User: The target is a pyridoxamine 5'-phosphate oxidase family protein from Betaproteobacteria.

Target sequence: MTTLLPDFADLADLAQQAVLCWLATVDNQGQPNVSPKEIFAFLNPQQLVIANIASPQSVRNLQAQPAVCVSLIDIFTQKGLKLYGQARYVPAQAAMSEPQYHEWLAPLTAMTGGAFPIHGIIVVTLTQSSPIVAPSYRLFPAQSQAEKVASAHRRYGVKPLD

Starting antibody Fv, with heavy (HC) and light (LC) chains each numbered sequentially: VH: EVQLVESGGGLVQPGGSLRLSCAASEFTISRSRMSWVRQAPGKGLEWVSVIYRKGLASYADSVKGRFTISRDSSKNTLYLQMNSLRAEDTAVYYCARREFDGEREYWGQGTLVTVSS VL: DIQMTQPPSPLFASVGDRVTITCRASQSIGSFLAWYQQKPGKAPKLLIYKASTLQSGVPSRFSGSGSETEFTLTISSLQPDDFATYYCQQLFSNSLTFGQGTKVEIK

The two are predicted to dock like this:
Amino acid sequence: MTTLLPDFADLADLAQQAVLCWLATVDNQGQPNVSPKEIFAFLNPQQLVIANIASPQSVRNLQAQPAVCVSLIDIFTQKGLKLYGQARYVPAQAAMSEPQYHEWLAPLTAMTGGAFPIHGIIVVTLTQSSPIVAPSYRLFPAQSQAEKVASAHRRYGVKPLD
Amino acid sequence: EVQLVESGGGLVQPGGSLRLSCAASEFTISRSRMSWVRQAPGKGLEWVSVIYRKGLASYADSVKGRFTISRDSSKNTLYLQMNSLRAEDTAVYYCARREFDGEREYWGQGTLVTVSS
Amino acid sequence: DIQMTQPPSPLFASVGDRVTITCRASQSIGSFLAWYQQKPGKAPKLLIYKASTLQSGVPSRFSGSGSETEFTLTISSLQPDDFATYYCQQLFSNSLTFGQGTKVEIK
């Protein structure tokens, strides 16, 4: 079931917790592609920008079909969002004809420290969201989120940094 | 029940410094999105700063470069370091925690900071 | 920063009145707006989020409407507990600005 988009702060928190977003695109024949993206930023709840460093399949698909789904999840809480919208690819050489290009580029460049060439930007206009919530929250409601996270840390052999 | 208790307010001269504290019960500050909001006497609410769950911080333009939000996991305490204080920083300072999607919010009682000669 | 403008205070009203409080944003913010109630000496209390969604535990006489740049908080039948100051806050950008507040006082 789709819901209203979360506010900016909720998206900003989730982005940091998830580390990666997963961009789903579709080609002309209905074949899906899902690519992980580390360099992305929410400008506001309706706009997400994703750096294109090396994603030729995603770029090709967007030229044919603009519909996208972007998924983010905090793997330890197993909570996140699917974000639906439409995307377009804007190559770096189009910066002169896109007055907002530098506004889009700035947070992405900050994330890389300028270390990677950004060949262009995937600009996503978001319209709807759908929650990702692990079934354990429904099946074991007495166990708190903190307890579920601690259990996941033990299961996967990790612990929080100090 | 979740409680937030601010402390460290007081009288300070312009150009001085103060550190506000916000002690939390019933939840872990180091894993929570926390905010500071201030209210000058007889005036409205003004957002000051947020620290996100992973530690990234953001500030209002009026305090950028002068104020620093931080937290100490060993003491379960949120801080606001205020430097180069000005008369217009005089306000009651609240700390607050917001849940995901605004399901529930928690606010402290506030601590008064007076910046005056 | 996105500026949030509320009408001048105070707004005088009597118990039982329908009270409307407006809030205007300097740019479109979609529906990313919250309403808060504050009484003297107390911390603010969240009433409405996402422009129109009532926070749990808030009486149904409160409602919110609007989008983009124009927003309204409505109290359908003012109660004695509702004399307070009301703030809007935008949640569209990282600046998180509040309006200056509208105080509802007894007529």
């Amino acid at each position: 079931m789709t819901t209203l988009l979360p506010d900016f702060a909720d998206l900003a928190d989730l982005a940091q917790q998830a580390v990666l977003c997963w961009l789903a695109t579709v080609d002309n024949q209905g074949q899906p592609n899902v690519s992980p993206k580390e360099i992305f930023a929410f400008l506001n709840p309706q706009q997400l920008v994703i750096a294109n460093i090396a994603s030729p399949q995603s770029v090709r698909n967007l030229q044919a079909q603009p519909a996208v789904c972007v998924s983010l999840i905090d793997i330890f809480t197993q909570k996140g969002l699917k974000l639906y919208g439409q995307a377009r690819y804007v190559p770096a050489q189009a910066a002169m004809s896109e007055p907002q290009y530098h506004e889009w580029l700035a947070p992405l460049t900050a994330m890389t420290g300028g270390a990677f060439p950004i060949h262009g930007i995937i600009v996503v206009t978001l319209t709807q969201s759908s929650p990702i919530v692990a079934p354990s929250y429904r099946l074991f409601p007495a166990q708190s989120q903190a307890e579920k996270v601690a259990s996941a840390h033990r299961r996967y052999g990790v612990k929080p940094l100090d | 029940e979740v409680q937030l208790v601010e402390s460290g307010g007081g009288l300070v001269q312009p150009g001085g410094s103060l550190r506000l504290s916000c002690a939390a019960s019933e939840f872990t500050i180091s894993r929570s999105r926390m905010s500071w909001v201030r209210q000058a006497p007889g005036k409205g609410l003004e957002w000051v700063s947020v620290i996100y769950r992973k530690g990234l911080a953001s500030y209002a333009d009026s305090v950028k470069g002068r104020f620093t939000i931080s937290r100490d996991s060993s003491k379960n305490t949120l801080y606001l370091q205020m430097n180069s204080l000005r008369a217009e920083d005089t306000a009651v300072y609240y700390c607050a925690r917001r849940e995901f999607d605004g399901e529930r919010e928690y606010w402290g009682q506030g601590t008064l900071v007076t910046v005056s000669s | 920063d996105i500026q949030m403008t509320q009408p001048p205070s105070p707004l005088f009203a009597s118990v039982g009145d329908r009270v409307t409080i407006t809030c205007r944003a300097s740019q479109s913010i979609g529906s990313f707006l919250a309403w808060y109630q504050q009484k003297p000496g107390k911390a603010p209390k969240l009433l409405i989020y996402k422009a129109s969604t009532l926070q749990s535990g808030v009486p149904s006489r409160f409602s919110g409407s609007g989008s983009e740049t124009e927003f309204t908080l409505t109290i359908s039948s003012l109660q004695p507990d509702d004399f307070a100051t009301y703030y809007c806050q935008q949640l569209f950008s990282n600046s998180l600005t509040f309006g200056q507040g509208t105080k509802v006082e007894i007529k």

Reply: All structures and binding effects here are computed predictions, not measurements.

User: The first trial pairs HC p.Arg33Ser with HC p.Lys54Leu. Arg33 in CDR-H1 forms salt bridges with target Asp10 and Asp13 and hydrogen-bonds to Ala9's backbone. Lys54 in CDR-H2 rests against target Gln16 and Gln17. Would binding be worse or better?

Reply: Much worse, by prediction. No reliable bound arrangement emerges. Removing two positive charges facing an acidic helix is a plausible cause, though their effects cannot be separated. The starting design remains the current lead.

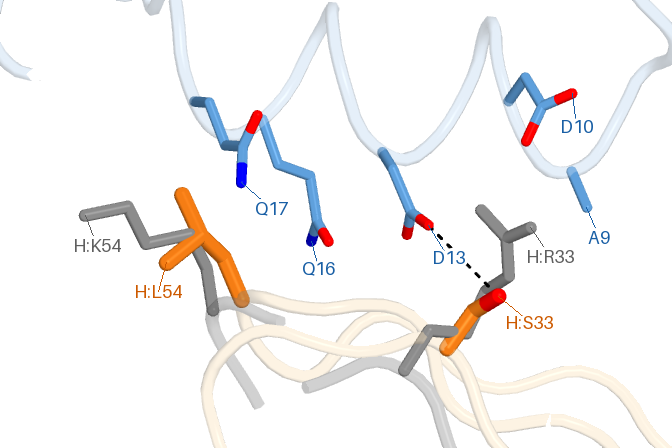
HC p.Arg33Ser and p.Lys54Leu near target Ala9, Asp10, Asp13, Gln16 and Gln17, with old side chains gray, new ones orange and target residues blue. These views use one predicted model apiece and draw its polar contacts as dashes; some don't hold up in repeat predictions, and the text doesn't count them.

User: Next come HC p.Tyr52Leu, LC p.Ser93Ala and LC p.Asn94Gly. Tyr52 lies against target Ala9, Ala12 and Asp13. In CDR-L3, Ser93 grazes target Phe8 and Asn94 packs against it. How would you describe the impact?

Reply: Negative, most likely, so none is kept. Leu52 misses Ala9, Ala93 and Gly94 only brush Phe8, and HC Arg33 loses its salt bridge to Asp13. The smaller side chains probably cover the helix less well.

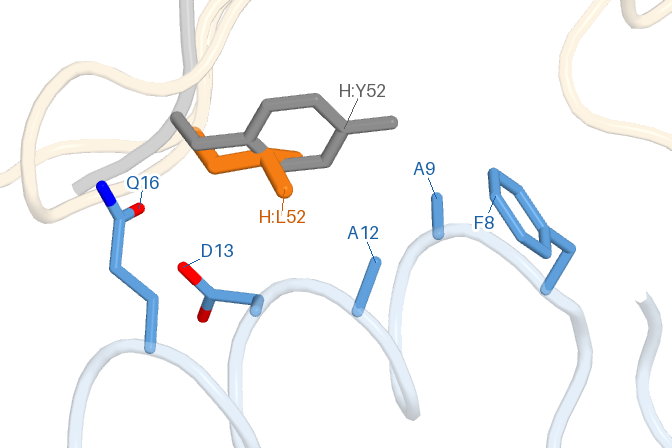
HC p.Tyr52Leu near target Ala9, Ala12 and Asp13.

User: What about HC p.Tyr52Leu with LC p.Ser93Arg, at those same helix contacts: good idea or bad?

Reply: A bad idea, as predicted binding drops sharply and the complex has no dependable geometry. A long, charged arginine may fit poorly beside target Phe8, compounding the loss of the tyrosine ring.

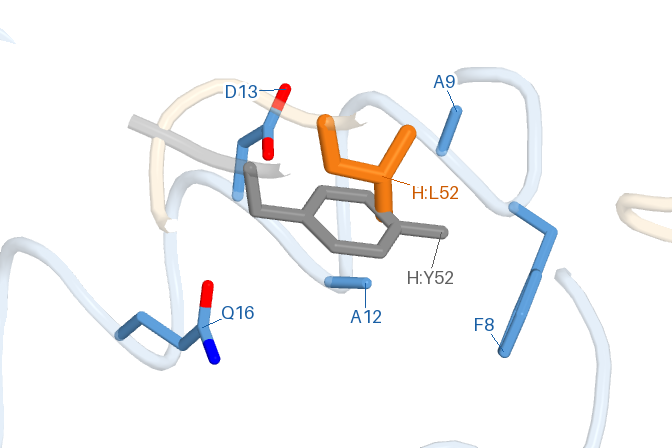
HC p.Tyr52Leu with target Phe8, Ala9, Ala12, Asp13 and Gln16.

User: Take HC p.Tyr52Ser, LC p.Leu91Arg and LC p.Ser93Tyr. Leu91 touches target Asp7 and shares a backbone hydrogen bond with Phe8. Which way does affinity shift?

Reply: Steeply downward, in the model, which cannot place the antibody with confidence. Serine may leave a gap against the helix while the two bulkier residues crowd CDR-L3. The current lead stands.

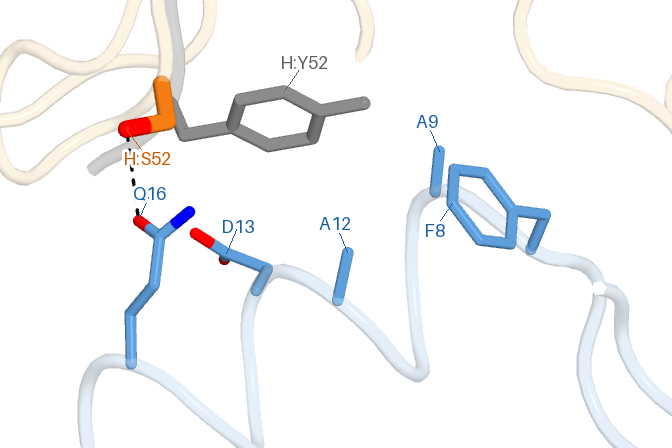
HC p.Tyr52Ser beside target Ala9, Ala12, Asp13 and Gln16.

User: HC p.Arg33Phe replaces the residue bridging target Asp10 and Asp13, and LC p.Leu96Trp replaces one with no steady target contact. Is this predicted to improve on the current lead?

Reply: No, it is a step backward. Phe33 packs against Ala9, Asp10 and Asp13, and Trp96 skims Ala9. The salt bridges and backbone hydrogen bond are gone, which suggests that bulk cannot replace arginine's polar chemistry.

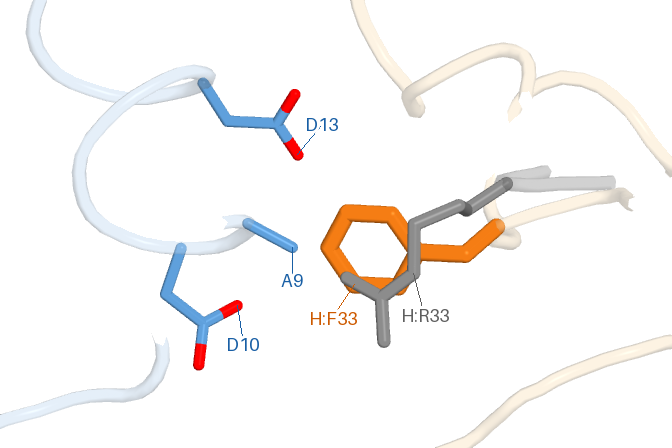
HC p.Arg33Phe near target Ala9, Asp10 and Asp13, with the old binder laid onto the new pose.

User: Consider HC p.Lys54His, beside target Gln16 and Gln17, with LC p.Phe32Met. Phe32 in CDR-L1 contacts target Leu5, Pro6, Asp7, Pro45 and Gln46. Would these hurt binding or help?

Reply: They are expected to hurt it badly, and no convincing complex forms. Flexible methionine may be a poor substitute for a flat ring spanning two target loops, and histidine largely gives up lysine's charge.

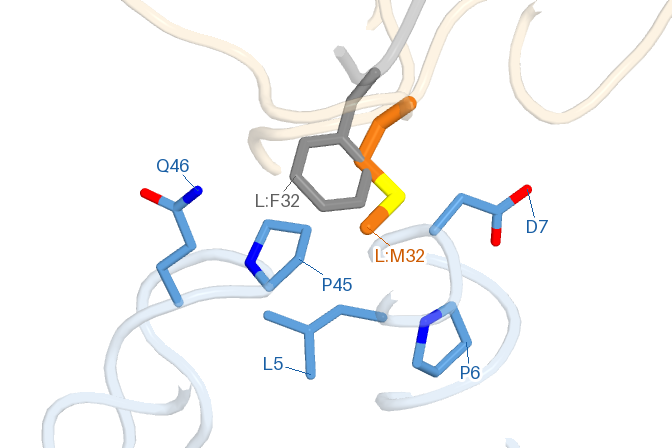
LC p.Phe32Met among target Leu5, Pro6, Asp7, Pro45 and Gln46.

User: Now HC p.Asp101Glu and LC p.Ser93Val. Asp101 in CDR-H3 hydrogen-bonds through its backbone to target Asp10, despite their like charges, and Ser93 grazes target Phe8. What is the impact?

Reply: Positive, most likely, and this becomes the current lead. Glu101 keeps both the bond and the like-charge pairing. Val93 lightly touches Phe8, Leu43 and Asn44, while LC Lys50 gains a hydrogen bond to target Leu5's backbone. A compact nonpolar group may suit this edge, but neither substitution is tested alone.

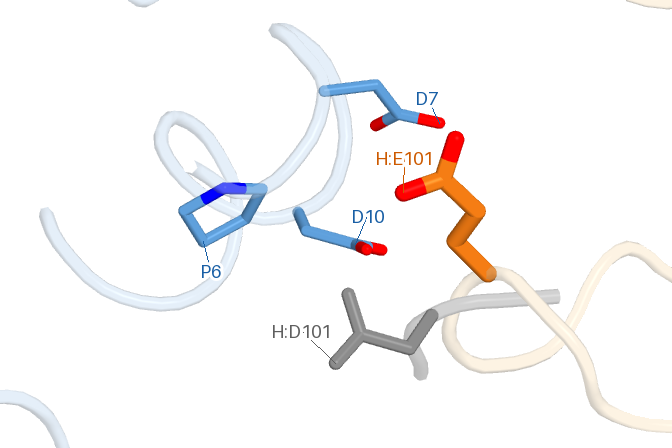
HC p.Asp101Glu near target Pro6, Asp7 and Asp10.

User: HC Phe100 packs against target Asp10, and LC Lys50 in CDR-L2 touches target Leu4 and bonds to Leu5. Are HC p.Phe100Glu and LC p.Lys50Arg a good idea?

Reply: Neither good nor bad: predicted binding holds steady, so the current lead stays. Arg50 preserves lysine's contacts, as its similar chemistry would suggest. Glu100 hardly reaches Asp10, and packing is lost between HC Arg33 and target Asp13 and between LC Phe32 and target Gln46. The contacts do not explain why this costs so little.

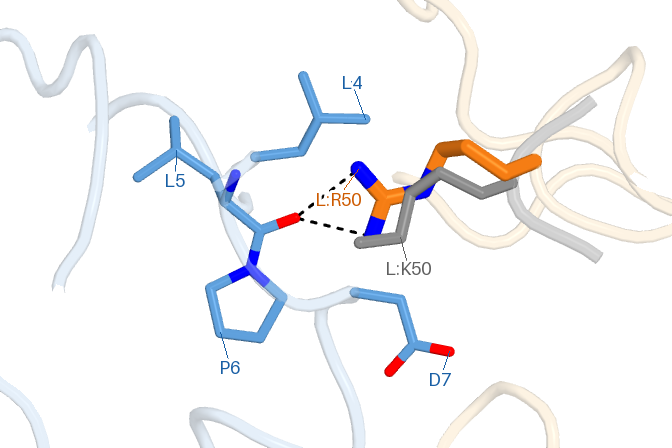
LC p.Lys50Arg near target Leu4, Leu5, Pro6 and Asp7.

User: Predict the direction for HC p.Lys54Leu with HC p.Glu101Ser. The old residues meet target Gln16 and Gln17, and Asp10, respectively.

Reply: Downward; affinity likely drops, and both are set aside. Leu54 still contacts the glutamines, and Ser101 adds a hydrogen bond to Asp10 while removing the like charge. These contacts do not account for the decline, although losing lysine's charge near an acidic surface could contribute.

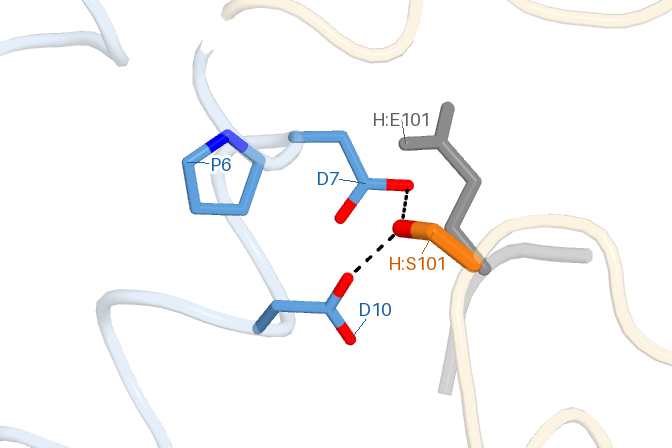
HC p.Glu101Ser beside target Pro6, Asp7 and Asp10.

User: HC p.Glu101Asp restores the original residue by target Asp10, alongside LC p.Phe92Tyr and LC p.Asn94Val. Phe92 lies against target Asn44, Pro45 and Gln46, and Asn94 against Phe8. Does this improve on the current lead?

Reply: Yes, it is a predicted improvement, and all three carry forward. Tyr92 hydrogen-bonds to Asn44 and Gln46, Val94 packs against Phe8, and Asp101 keeps its backbone bond. HC Phe100 also reaches target Pro6, and LC Tyr49 bonds to target Asp7. A hydroxyl beside two amides and a nonpolar group beside an aromatic ring both plausibly help.

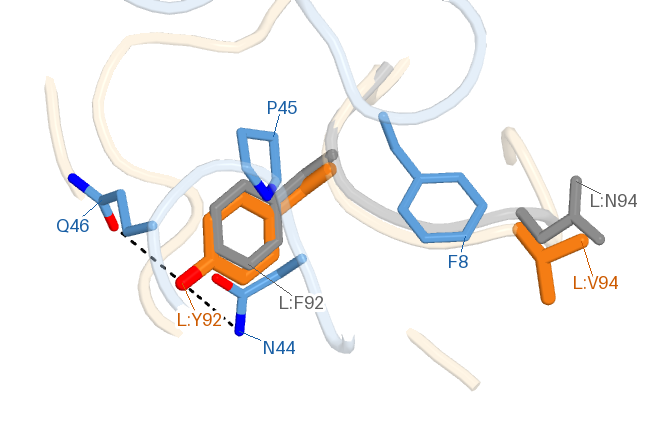
LC p.Phe92Tyr and p.Asn94Val with target Phe8, Asn44, Pro45 and Gln46.

User: LC Gly30 just brushes target Gln46, and LC Leu96 has no steady contact. Would LC p.Gly30Ala and LC p.Leu96Arg make binding worse or better?

Reply: Neither, by prediction, so they are not adopted. Ala30 grazes Gln46 and Arg96 grazes Ala9, probably too lightly to matter.

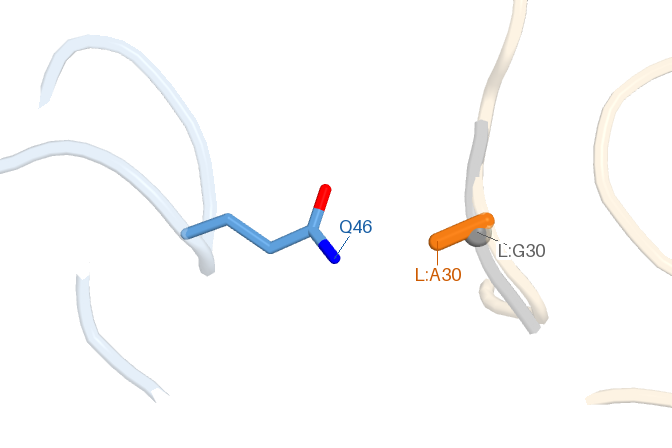
LC p.Gly30Ala near target Gln46.

User: How would you describe the impact of HC p.Leu56Ile with LC p.Phe32Pro? Leu56 rests on target Gln16, and Phe32 now touches target Leu5, Asp7, Pro45 and Gln46.

Reply: Strongly negative, most likely. Ile56 retains its contact, but Pro32 keeps only Asp7 and Pro45. HC Phe100, LC Tyr49 and LC Lys50 also lose interactions with target Pro6, Asp7 and Leu5, respectively. The ring may help seat that whole loop, which small, backbone-constraining proline is ill suited to do.

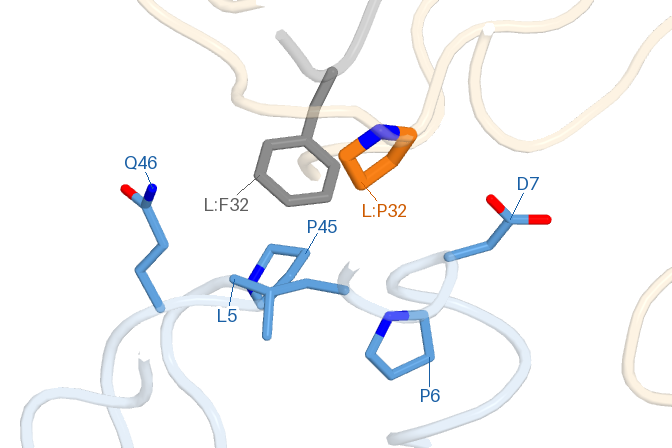
LC p.Phe32Pro among target Leu5, Pro6, Asp7, Pro45 and Gln46.

User: Good idea or bad: HC p.Arg33His, HC p.Tyr52Ser and LC p.Tyr92Asn? Arg33 pairs with target Asp10 and Asp13, Tyr52 covers the helix from Ala9 to Gln16, and Tyr92 bonds to target Asn44 and Gln46.

Reply: Bad; computed binding falls steeply, leaving no trustworthy placement. Shortening all three probably strips away too much charge pairing and aromatic surface. The current lead is unchanged.

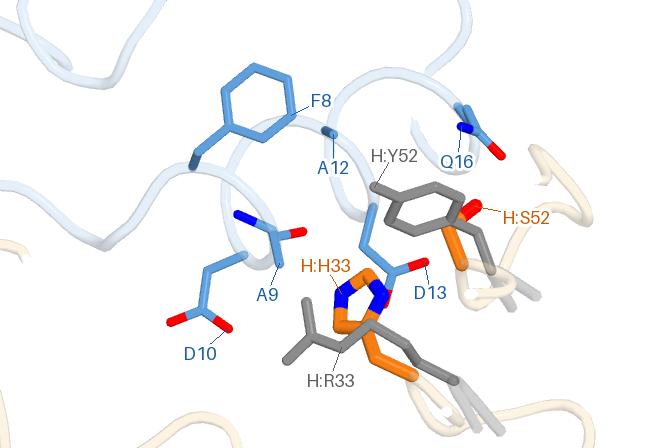
HC p.Arg33His and p.Tyr52Ser near target Ala9, Asp10, Ala12, Asp13 and Gln16, with the variant laid onto the earlier design's pose.

User: Which way does affinity move with HC p.Ser58Asp and LC p.Leu96Arg? Neither old residue steadily contacts the target.

Reply: Upward; affinity likely rises, making this the current lead. Asp58 makes no steady contact, Arg96 only skims target Phe8 and Ala9, and HC Tyr52 loses its packing on Ala9. These contacts do not explain the gain. Arg96 brought no predicted benefit alongside LC Ala30, so Asp58 or the combination may matter.

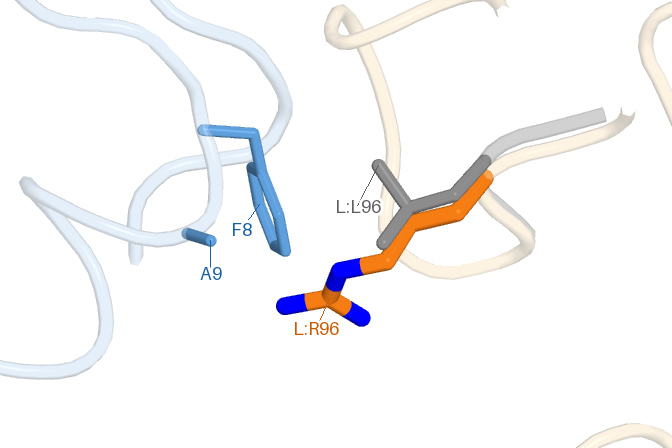
LC p.Leu96Arg near target Phe8 and Ala9.

User: Which design is best overall, and what does this target want?

Reply: The current lead is predicted to bind far better than the start, with a confidently modelled interface. It carries HC p.Ser58Asp and LC p.Phe92Tyr, p.Ser93Val, p.Asn94Val and p.Leu96Arg.

Final sequence: VH: EVQLVESGGGLVQPGGSLRLSCAASEFTISRSRMSWVRQAPGKGLEWVSVIYRKGLADYADSVKGRFTISRDSSKNTLYLQMNSLRAEDTAVYYCARREFDGEREYWGQGTLVTVSS VL: DIQMTQPPSPLFASVGDRVTITCRASQSIGSFLAWYQQKPGKAPKLLIYKASTLQSGVPSRFSGSGSETEFTLTISSLQPDDFATYYCQQLYVVSRTFGQGTKVEIK

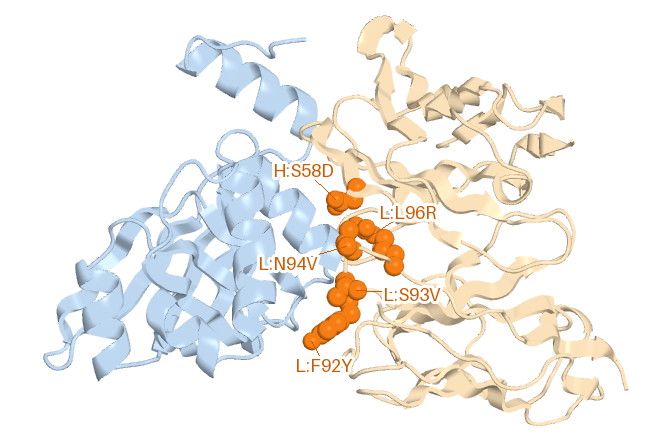
The whole final complex, with the target pale blue, the binder pale orange and side chains that differ from the start as orange spheres.

The predictions favor positive charge facing the target's aspartates: HC Arg33 pairs with Asp10 and Asp13, HC Arg53 with Asp13 and Asp74, and HC Arg98 with Asp7. They also favor keeping HC Lys54 near target Gln16 and Gln17.

Aromatic rings appear to suit HC 52 against the helix, LC 32 across the two loops, and LC 92, where tyrosine also bonds to target Asn44 and Gln46. Valines fit LC 93 and 94 beside target Phe8. Hydrogen bonds from LC Tyr49, Lys50 and Leu91 secure target Asp7, Leu5 and Phe8, while HC 101 holds target Asp10 through its backbone and accepts either acidic side chain.

Although these substitutions are only tried in combination, the predictions argue against removing the charge at HC 33 or 54, losing the ring at HC 52 or LC 32, or placing a bulky residue at LC 93.